Mutating a nanobody against a COQ10 START domain protein

The target is the coenzyme Q-binding protein COQ10 START domain-containing protein from an Armatimonadota bacterium, possibly just one domain of it.

Target sequence: MPRIRASIDIHAPIEHVYAFCTNPLNMPRIFPRDVTVEVMKEPVQPLQAGAEIVLRFQRGPVSCIWESLVTACEPLFLFEDIQVRGPMKRWLSRHYFEKITEGTRVLHVIDYQFHFGALGRICGLMAVDPILRGIFNHAHRATKEVCEQDWRAQESGAGR

Starting nanobody (numbered sequentially, like the target): QVQLQESGGGLVQAGGSLRLSCAASGRTLEDFQMGWFRQAPGKEREFVAAIIVRYNVTKYVDSVKGRFTISRDNSKNTVYLEMNSLKPEDTAVYYCGAPENYYGFLEEEDDVDYWGQGTQVTVSS

Co-folded model of the target and the binder:
């Protein structure tokens, strides 16, 4: 089964990093500019196992709906979700969180499988392995940058 | 070891109803997903409905939406398929299945690791 695996060191406390990574409203902020992400339904907070998240991904004239189910939510340690409706045949995403000297290490592991064209749910955005890997490579770099920017802004305000 | 047993099949008039049961043993139902498949004579086995048991999240093939309901009873370690407004084209052997590993809805027979023995549903016109 194909796997994407990324390790990201984010210069922010584990509580902030976990909250950033588990808030679906941050999804639009981390994807490449040619990929629009909409949260179709505001999630119930705080996210727990059993929560459902509905997203729309759009690239040019093509869009698809992605419905996720949170299958594990262990605060500050693990966030796990699957696709229950969308373009993938299989999708299991795990975020692991570890406190390190300079902040937080996030390990993101995705096990996935494409549908071959059979079911009318093909999203051209996600249908090709190099494109998928390129999108998540960008998303991982953006997660670090945006998460750290938010922390710095919060840290300035918290000093009051 | 997971074992699955279907029951509740039979002969019914068009427009009628049946409830199928799939009793699981060897593992707590909450720890896995269940699906219903059916095979009509001379046809390939096809997906009917699936449930992610722990969270009660369901999916159906379009031809049964609004007529069939999949549900669970964790106290009895059992999944049900309530079939209403039955049609002759619903005539098939109905199987419940479960996967060993879990990555989404159980929609493909190739992803089933544990099958029940099947129960016959016959809908007369």

All structures and binding effects described here are inferred by computation; none has been measured.

1. With Y102L, would the binder be predicted to hold the target more firmly? Yes, more firmly. The starting design has no reliable docking position, whereas this mutant places Leu102, in CDR3, against target Ile82. A compact aliphatic side chain may suit that hydrophobic strand residue better than tyrosine does. This mutant becomes the template, the design on which further mutations are made.

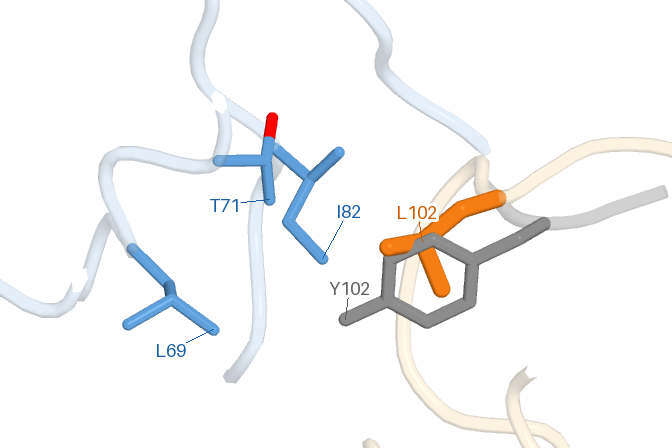
Y102L near target Leu69, Thr71 and Ile82, with the old side chain in gray, the new one in orange and target residues in blue. Each close-up shows one of several predicted models, with close polar atoms joined by dashes; the text counts only contacts that most of the models share.

2. What effect do N101E and Y103W have on computed affinity? It increases. In CDR3, neither Asn101 nor Glu101 makes a lasting contact. Trp103, like the tyrosine before it, lies against target Met1, Arg90, Leu92 and Asp111 and forms a backbone-to-backbone hydrogen bond with target Trp91. The binder's own Asp111 gains a salt bridge to target Lys89. The larger ring may cover this strand surface better, but the two mutations cannot be credited separately. Both join the template.

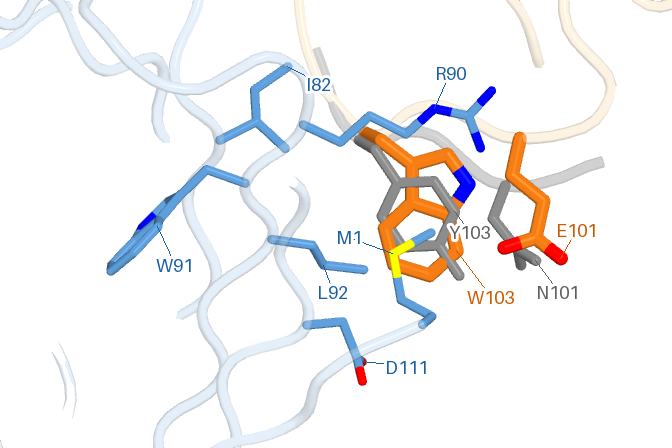
Y103W and N101E, shown with target Met1, Ile82, Arg90, Trp91, Leu92 and Asp111.

3. If you tried D111E, what would you anticipate for binding? A predicted decline. The binder's Asp111, in CDR3, forms salt bridges with target Lys89 and Arg90, while Glu111 merely rests against Lys89. The charge is the same, so the extra methylene probably puts the carboxylate out of position. The template keeps Asp111.

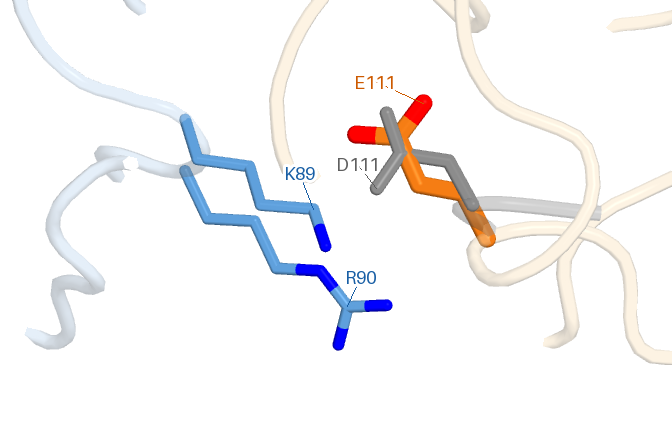
D111E, shown with target Lys89 and Arg90.

4. After I52M and G104P, how well is the binder expected to bind? Far less well. In the template, Ile52 of CDR2 sits against target Leu69, and Gly104 of CDR3 grazes target Ile82 and Gln83. The mutant has no dependable binding position. Methionine is more flexible than isoleucine and proline constrains the backbone, so either could be responsible. Neither is kept.

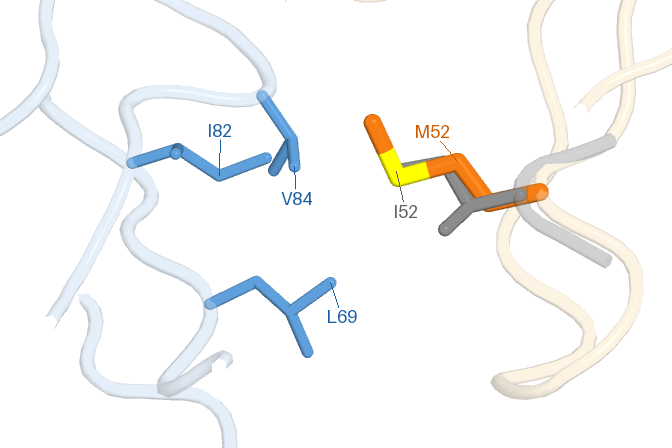
I52M, shown with target Leu69, Ile82 and Val84.

5. Do I52M and L102F bring stronger predicted binding than the template's? No, it weakens sharply. Ile52 and Leu102 had touched target Leu69 and Ile82, respectively, and the mutant cannot be placed with confidence. I52M is common to this mutant and the last, but Phe102 also restores an aromatic ring like the starting design's, so the cause remains open. Both are dropped.

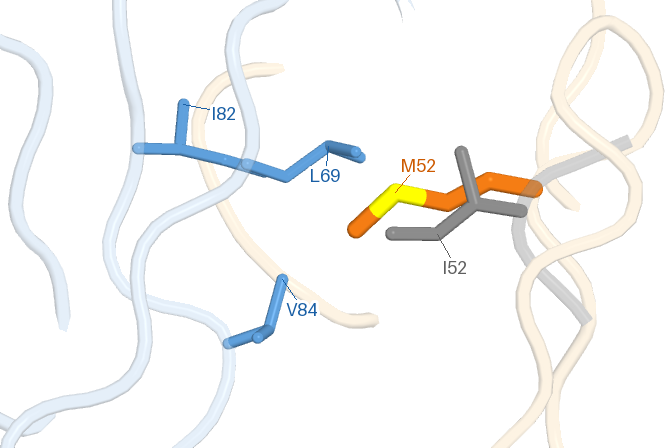
I52M in this pairing, shown with target Leu69, Ile82 and Val84.

6. Would F105W give the binder a firmer modelled grip? No, a much looser one. Phe105, in CDR3, leans on target Val84, and with tryptophan there no convincing complex emerges. The bulkier double ring may fit this spot poorly. Phe105 stays.

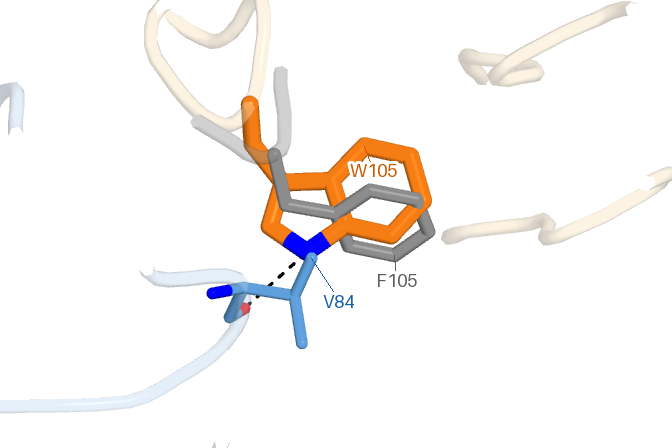
F105W, shown with target Val84.

7. How do M34V and E100K affect predicted affinity? It increases. Position 34 in CDR1 and position 100 in CDR3 have no persistent contact with the target, before or after, so the contacts do not explain the gain. An indirect effect on loop shape is possible. Both mutations enter the template.

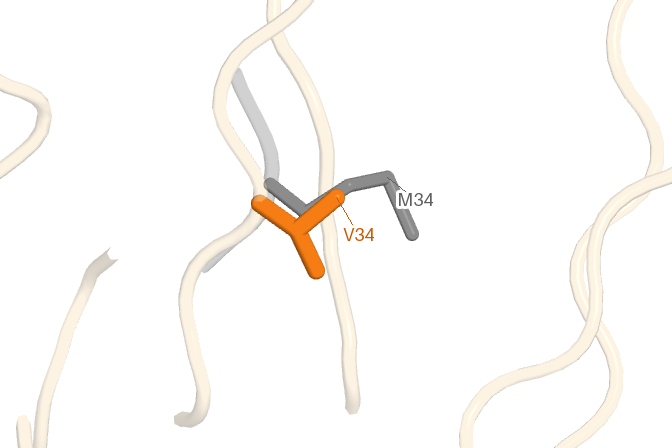
M34V, with no target residue near enough to be drawn.

8. What outcome would you anticipate from F105N? A decline in computed binding. Phe105 had covered target Val84. Asn105 instead hydrogen-bonds to the backbone of target Met88, touches target Lys89 and pairs with its backbone. CDR2 also gains contacts, with Ile52 and Lys59 reaching target Val84 and Val57 reaching target Glu52. However, Leu102 leaves target Ile82, and Trp103 loses its backbone bond to target Trp91. The new contacts apparently do not compensate for these losses and the missing ring. The template is unchanged.

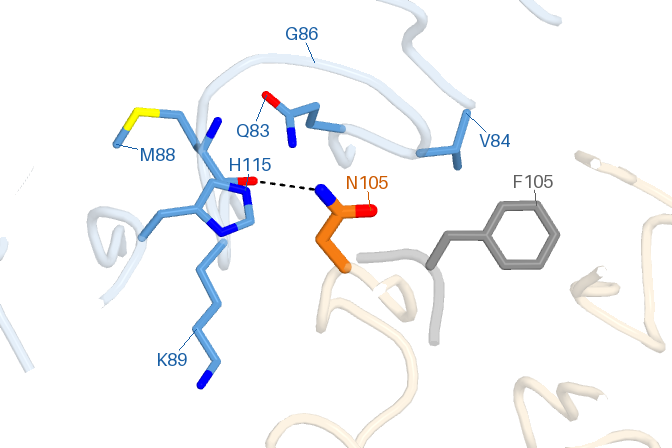
F105N, shown with target Val84, Met88, Lys89 and their neighbours.

9. After G104I, how well should the binder bind? Probably better than before, by prediction. Gly104 only brushed target Ile82 and Gln83, whereas Ile104 nestles against target Lys89 and Arg90, whose long hydrocarbon stems can accommodate a nonpolar partner. Binder Ile52 and Val57 also gain contact with target Val84, and Trp103 with target Ile82. Isoleucine may both fill space and steady the loop. It is carried into the template.

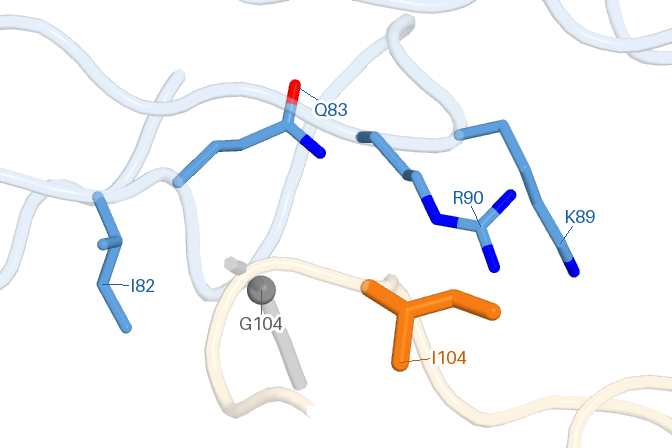
G104I, shown with target Ile82, Gln83, Lys89 and Arg90.

10. Do Y55N and E108L strengthen modelled binding? No, it becomes far weaker. Tyr55, in CDR2, spreads over target Ala49, Gly50, Leu69 and Thr71 and hydrogen-bonds to the Thr71 backbone. Glu108, in CDR3, forms a salt bridge with target Lys89. With both the ring and the charge gone, no credible pose remains, though their shares of the loss are unknown. Neither mutation is retained.

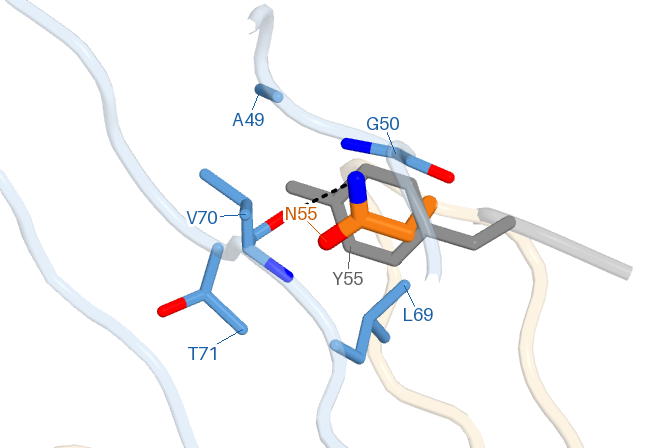
Y55N, shown with target Ala49, Gly50, Leu69, Val70 and Thr71.

11. On the current template, would F105W be predicted to tighten the hold? No, it loosens it. Phe105 now contacts target Val84, Arg85 and Lys89, and its backbone hydrogen-bonds to Lys89. Trp105 preserves all of this and also reaches target His115, but binder Glu108 loses its salt bridge to Lys89. The larger ring may disturb its surroundings, although the contacts alone do not settle the cause. Phe105 remains.

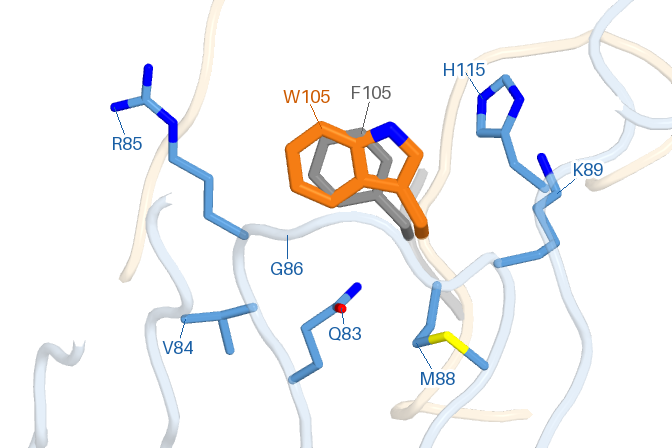
F105W, shown with target Val84, Arg85, Lys89, His115 and their neighbours.

12. What do P99A and I104G do to computed affinity? It decreases. Position 99, in CDR3, makes no stable contact as either residue. Gly104 gives up isoleucine's packing on target Lys89 and Arg90 and just skims target Ile82 and Gln83. Binder Ile52 loses target Val84, and Trp103 loses packing on target Ile82 and Trp91. A few contacts appear, including a salt bridge from binder Asp111 to target Arg90, but the result largely mirrors mutant 9, which points to the loss of Ile104. The template stands.

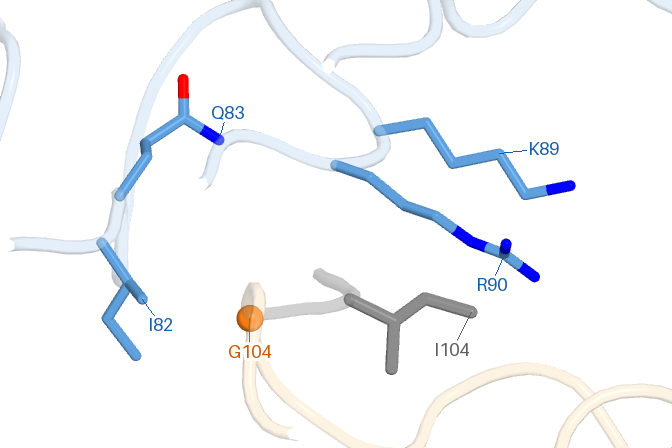
I104G, shown with target Ile82, Gln83, Lys89 and Arg90.

13. If you tried F105L with D111E, what would you anticipate? A steep drop in predicted binding. Leu105 keeps target Val84 but loses phenylalanine's contacts with target Arg85 and Lys89, including the hydrogen bonds. Binder Glu111 scarcely reaches target Lys89 and Arg90, and the salt bridge to Lys89 is gone. Val57 leaves target Val84, while Trp103 gains target Met1 but loses its packing and backbone bond with target Trp91. D111E was unfavorable alone, and leucine may add to the harm. Both are discarded.

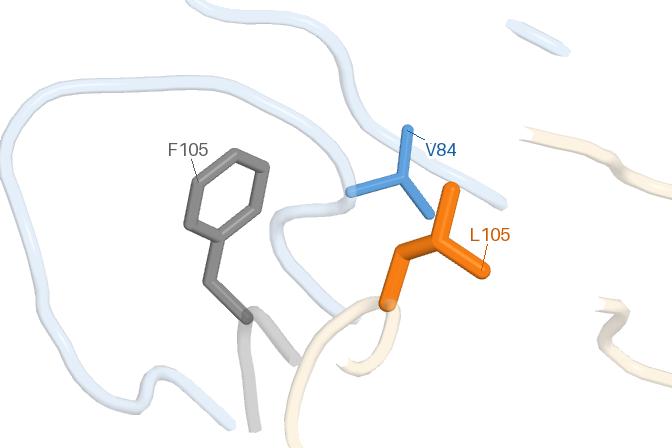
F105L near target Val84, with the old binder laid onto the new pose.

14. After E108D, how well is the binder expected to bind? Much less well. Asp108 still forms a salt bridge with target Lys89, but Ile52 loses target Val84, and Trp103 loses target Ile82 and its backbone bond to target Trp91. In exchange, Trp103 touches target Met1 and binder Asp111 pairs with target Arg90. The shorter acid may hold its salt bridge only by shifting the loop. Glu108 is kept.

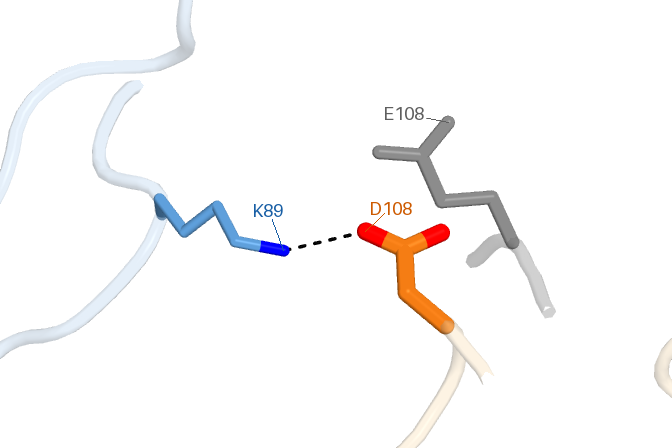
E108D, shown with target Lys89.

15. Do L102E and F105V yield stronger computed binding? No, it falls off sharply. Leu102 by now only lightly touches target Ile82, while Phe105 engages target Val84, Arg85 and Lys89. The mutant finds no trustworthy binding position. A charge beside hydrophobic Ile82 could be costly, as could a small side chain in place of the ring. Neither is adopted.

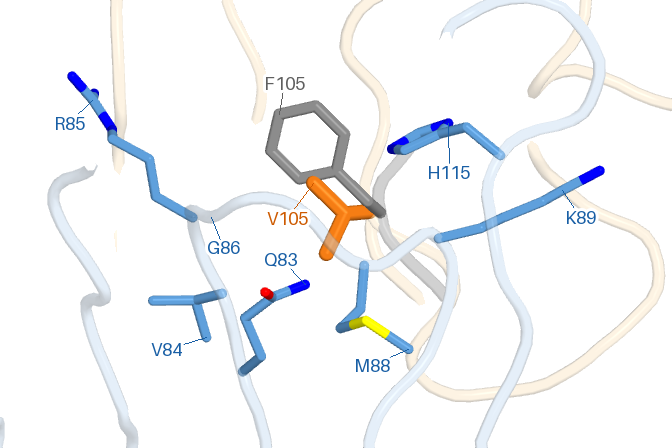
F105V, shown with target Val84, Arg85, Lys89 and their neighbours.

16. With P99A alone, would the modelled hold be firmer? No, about as firm as before. Neither Pro99 nor Ala99 has a lasting target contact. Binder Lys65 comes near the like-charged target Arg85, and Glu108 loses its salt bridge to target Lys89, with little net effect. That bridge therefore seems dispensable here, and I104G is the likelier cause of the decline in mutant 12. The template keeps Pro99.

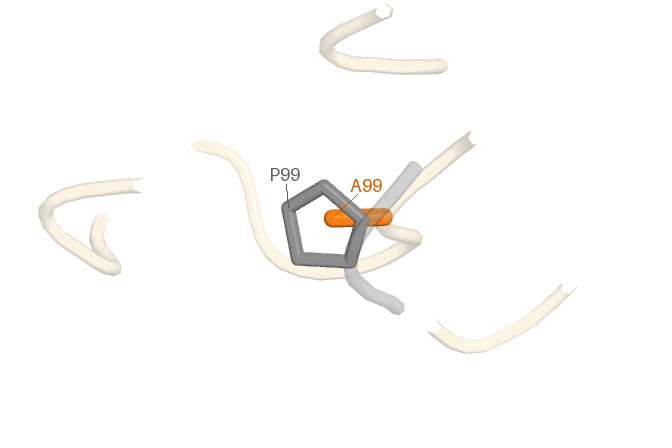
P99A, with no target residue within drawing distance.

17. What effect do K59E and I104V have on predicted affinity? It decreases greatly. Lys59, in CDR2, lay at the fringe of target Val84 and Arg85, and Glu59 forms a salt bridge with Arg85. Val104, one carbon smaller than isoleucine, keeps target Arg90 but loses target Lys89. That lost packing may matter, but neither mutation is tested alone. The new salt bridge does not rescue the pair, and both are left out.

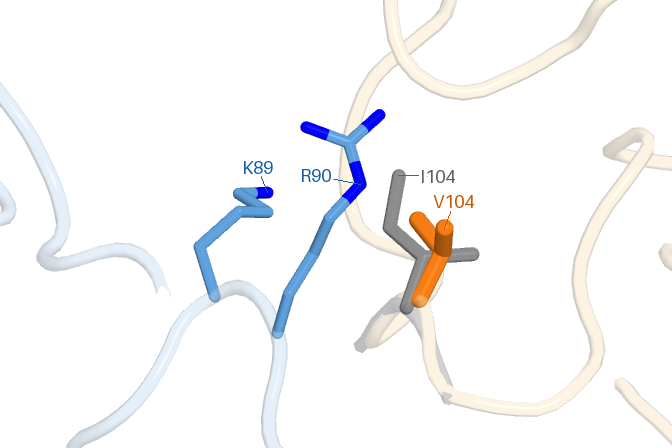
I104V, shown with target Lys89 and Arg90.

The best design overall is mutant 9, carrying M34V, E100K, N101E, Y102L, Y103W and G104I. It is predicted to bind far better than the starting nanobody, although confidence in its interface is only moderate.

Final sequence: QVQLQESGGGLVQAGGSLRLSCAASGRTLEDFQVGWFRQAPGKEREFVAAIIVRYNVTKYVDSVKGRFTISRDNSKNTVYLEMNSLKPEDTAVYYCGAPKELWIFLEEEDDVDYWGQGTQVTVSS

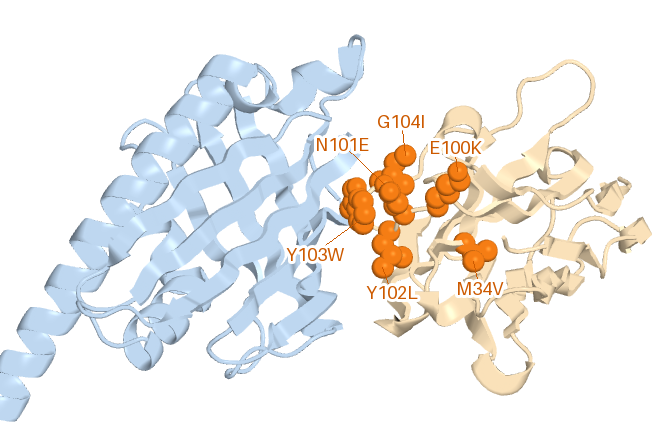
The whole final complex, with the target in pale blue, the binder in pale orange and side chains that differ from the start as orange spheres.

Against this target, the predictions favor a binder whose CDR3 lies along the strand from Lys89 to Leu92. Position 103 carries a large aromatic, tryptophan, against target Ile82, Arg90, Trp91 and Leu92, and its backbone bond to Trp91 is lost in several weaker mutants. Position 104 favors isoleucine against the stems of target Lys89 and Arg90. Position 105 favors phenylalanine across target Val84, Arg85 and Lys89, and position 102 favors leucine over tyrosine.

Binder Glu107, Glu108 and Asp111 surround target Lys89 with salt bridges, and Glu107 also hydrogen-bonds to target His115. Length matters as well as charge, with glutamate preferred at 108 and aspartate at 111. In CDR2, nonpolar Ile52 and Val57 cover target Leu69 and Val84, while Tyr55 covers the patch around target Thr71, although none of these three is tested by a single mutation.

The predictions argue against swapping the acids at 108 and 111, emptying position 104, or replacing Phe105 with a bulkier or polar residue; smaller nonpolar residues at 105 also fare badly, though only in double mutants. An added salt bridge or hydrogen bond is no assurance of better modelled binding when packing is lost alongside it.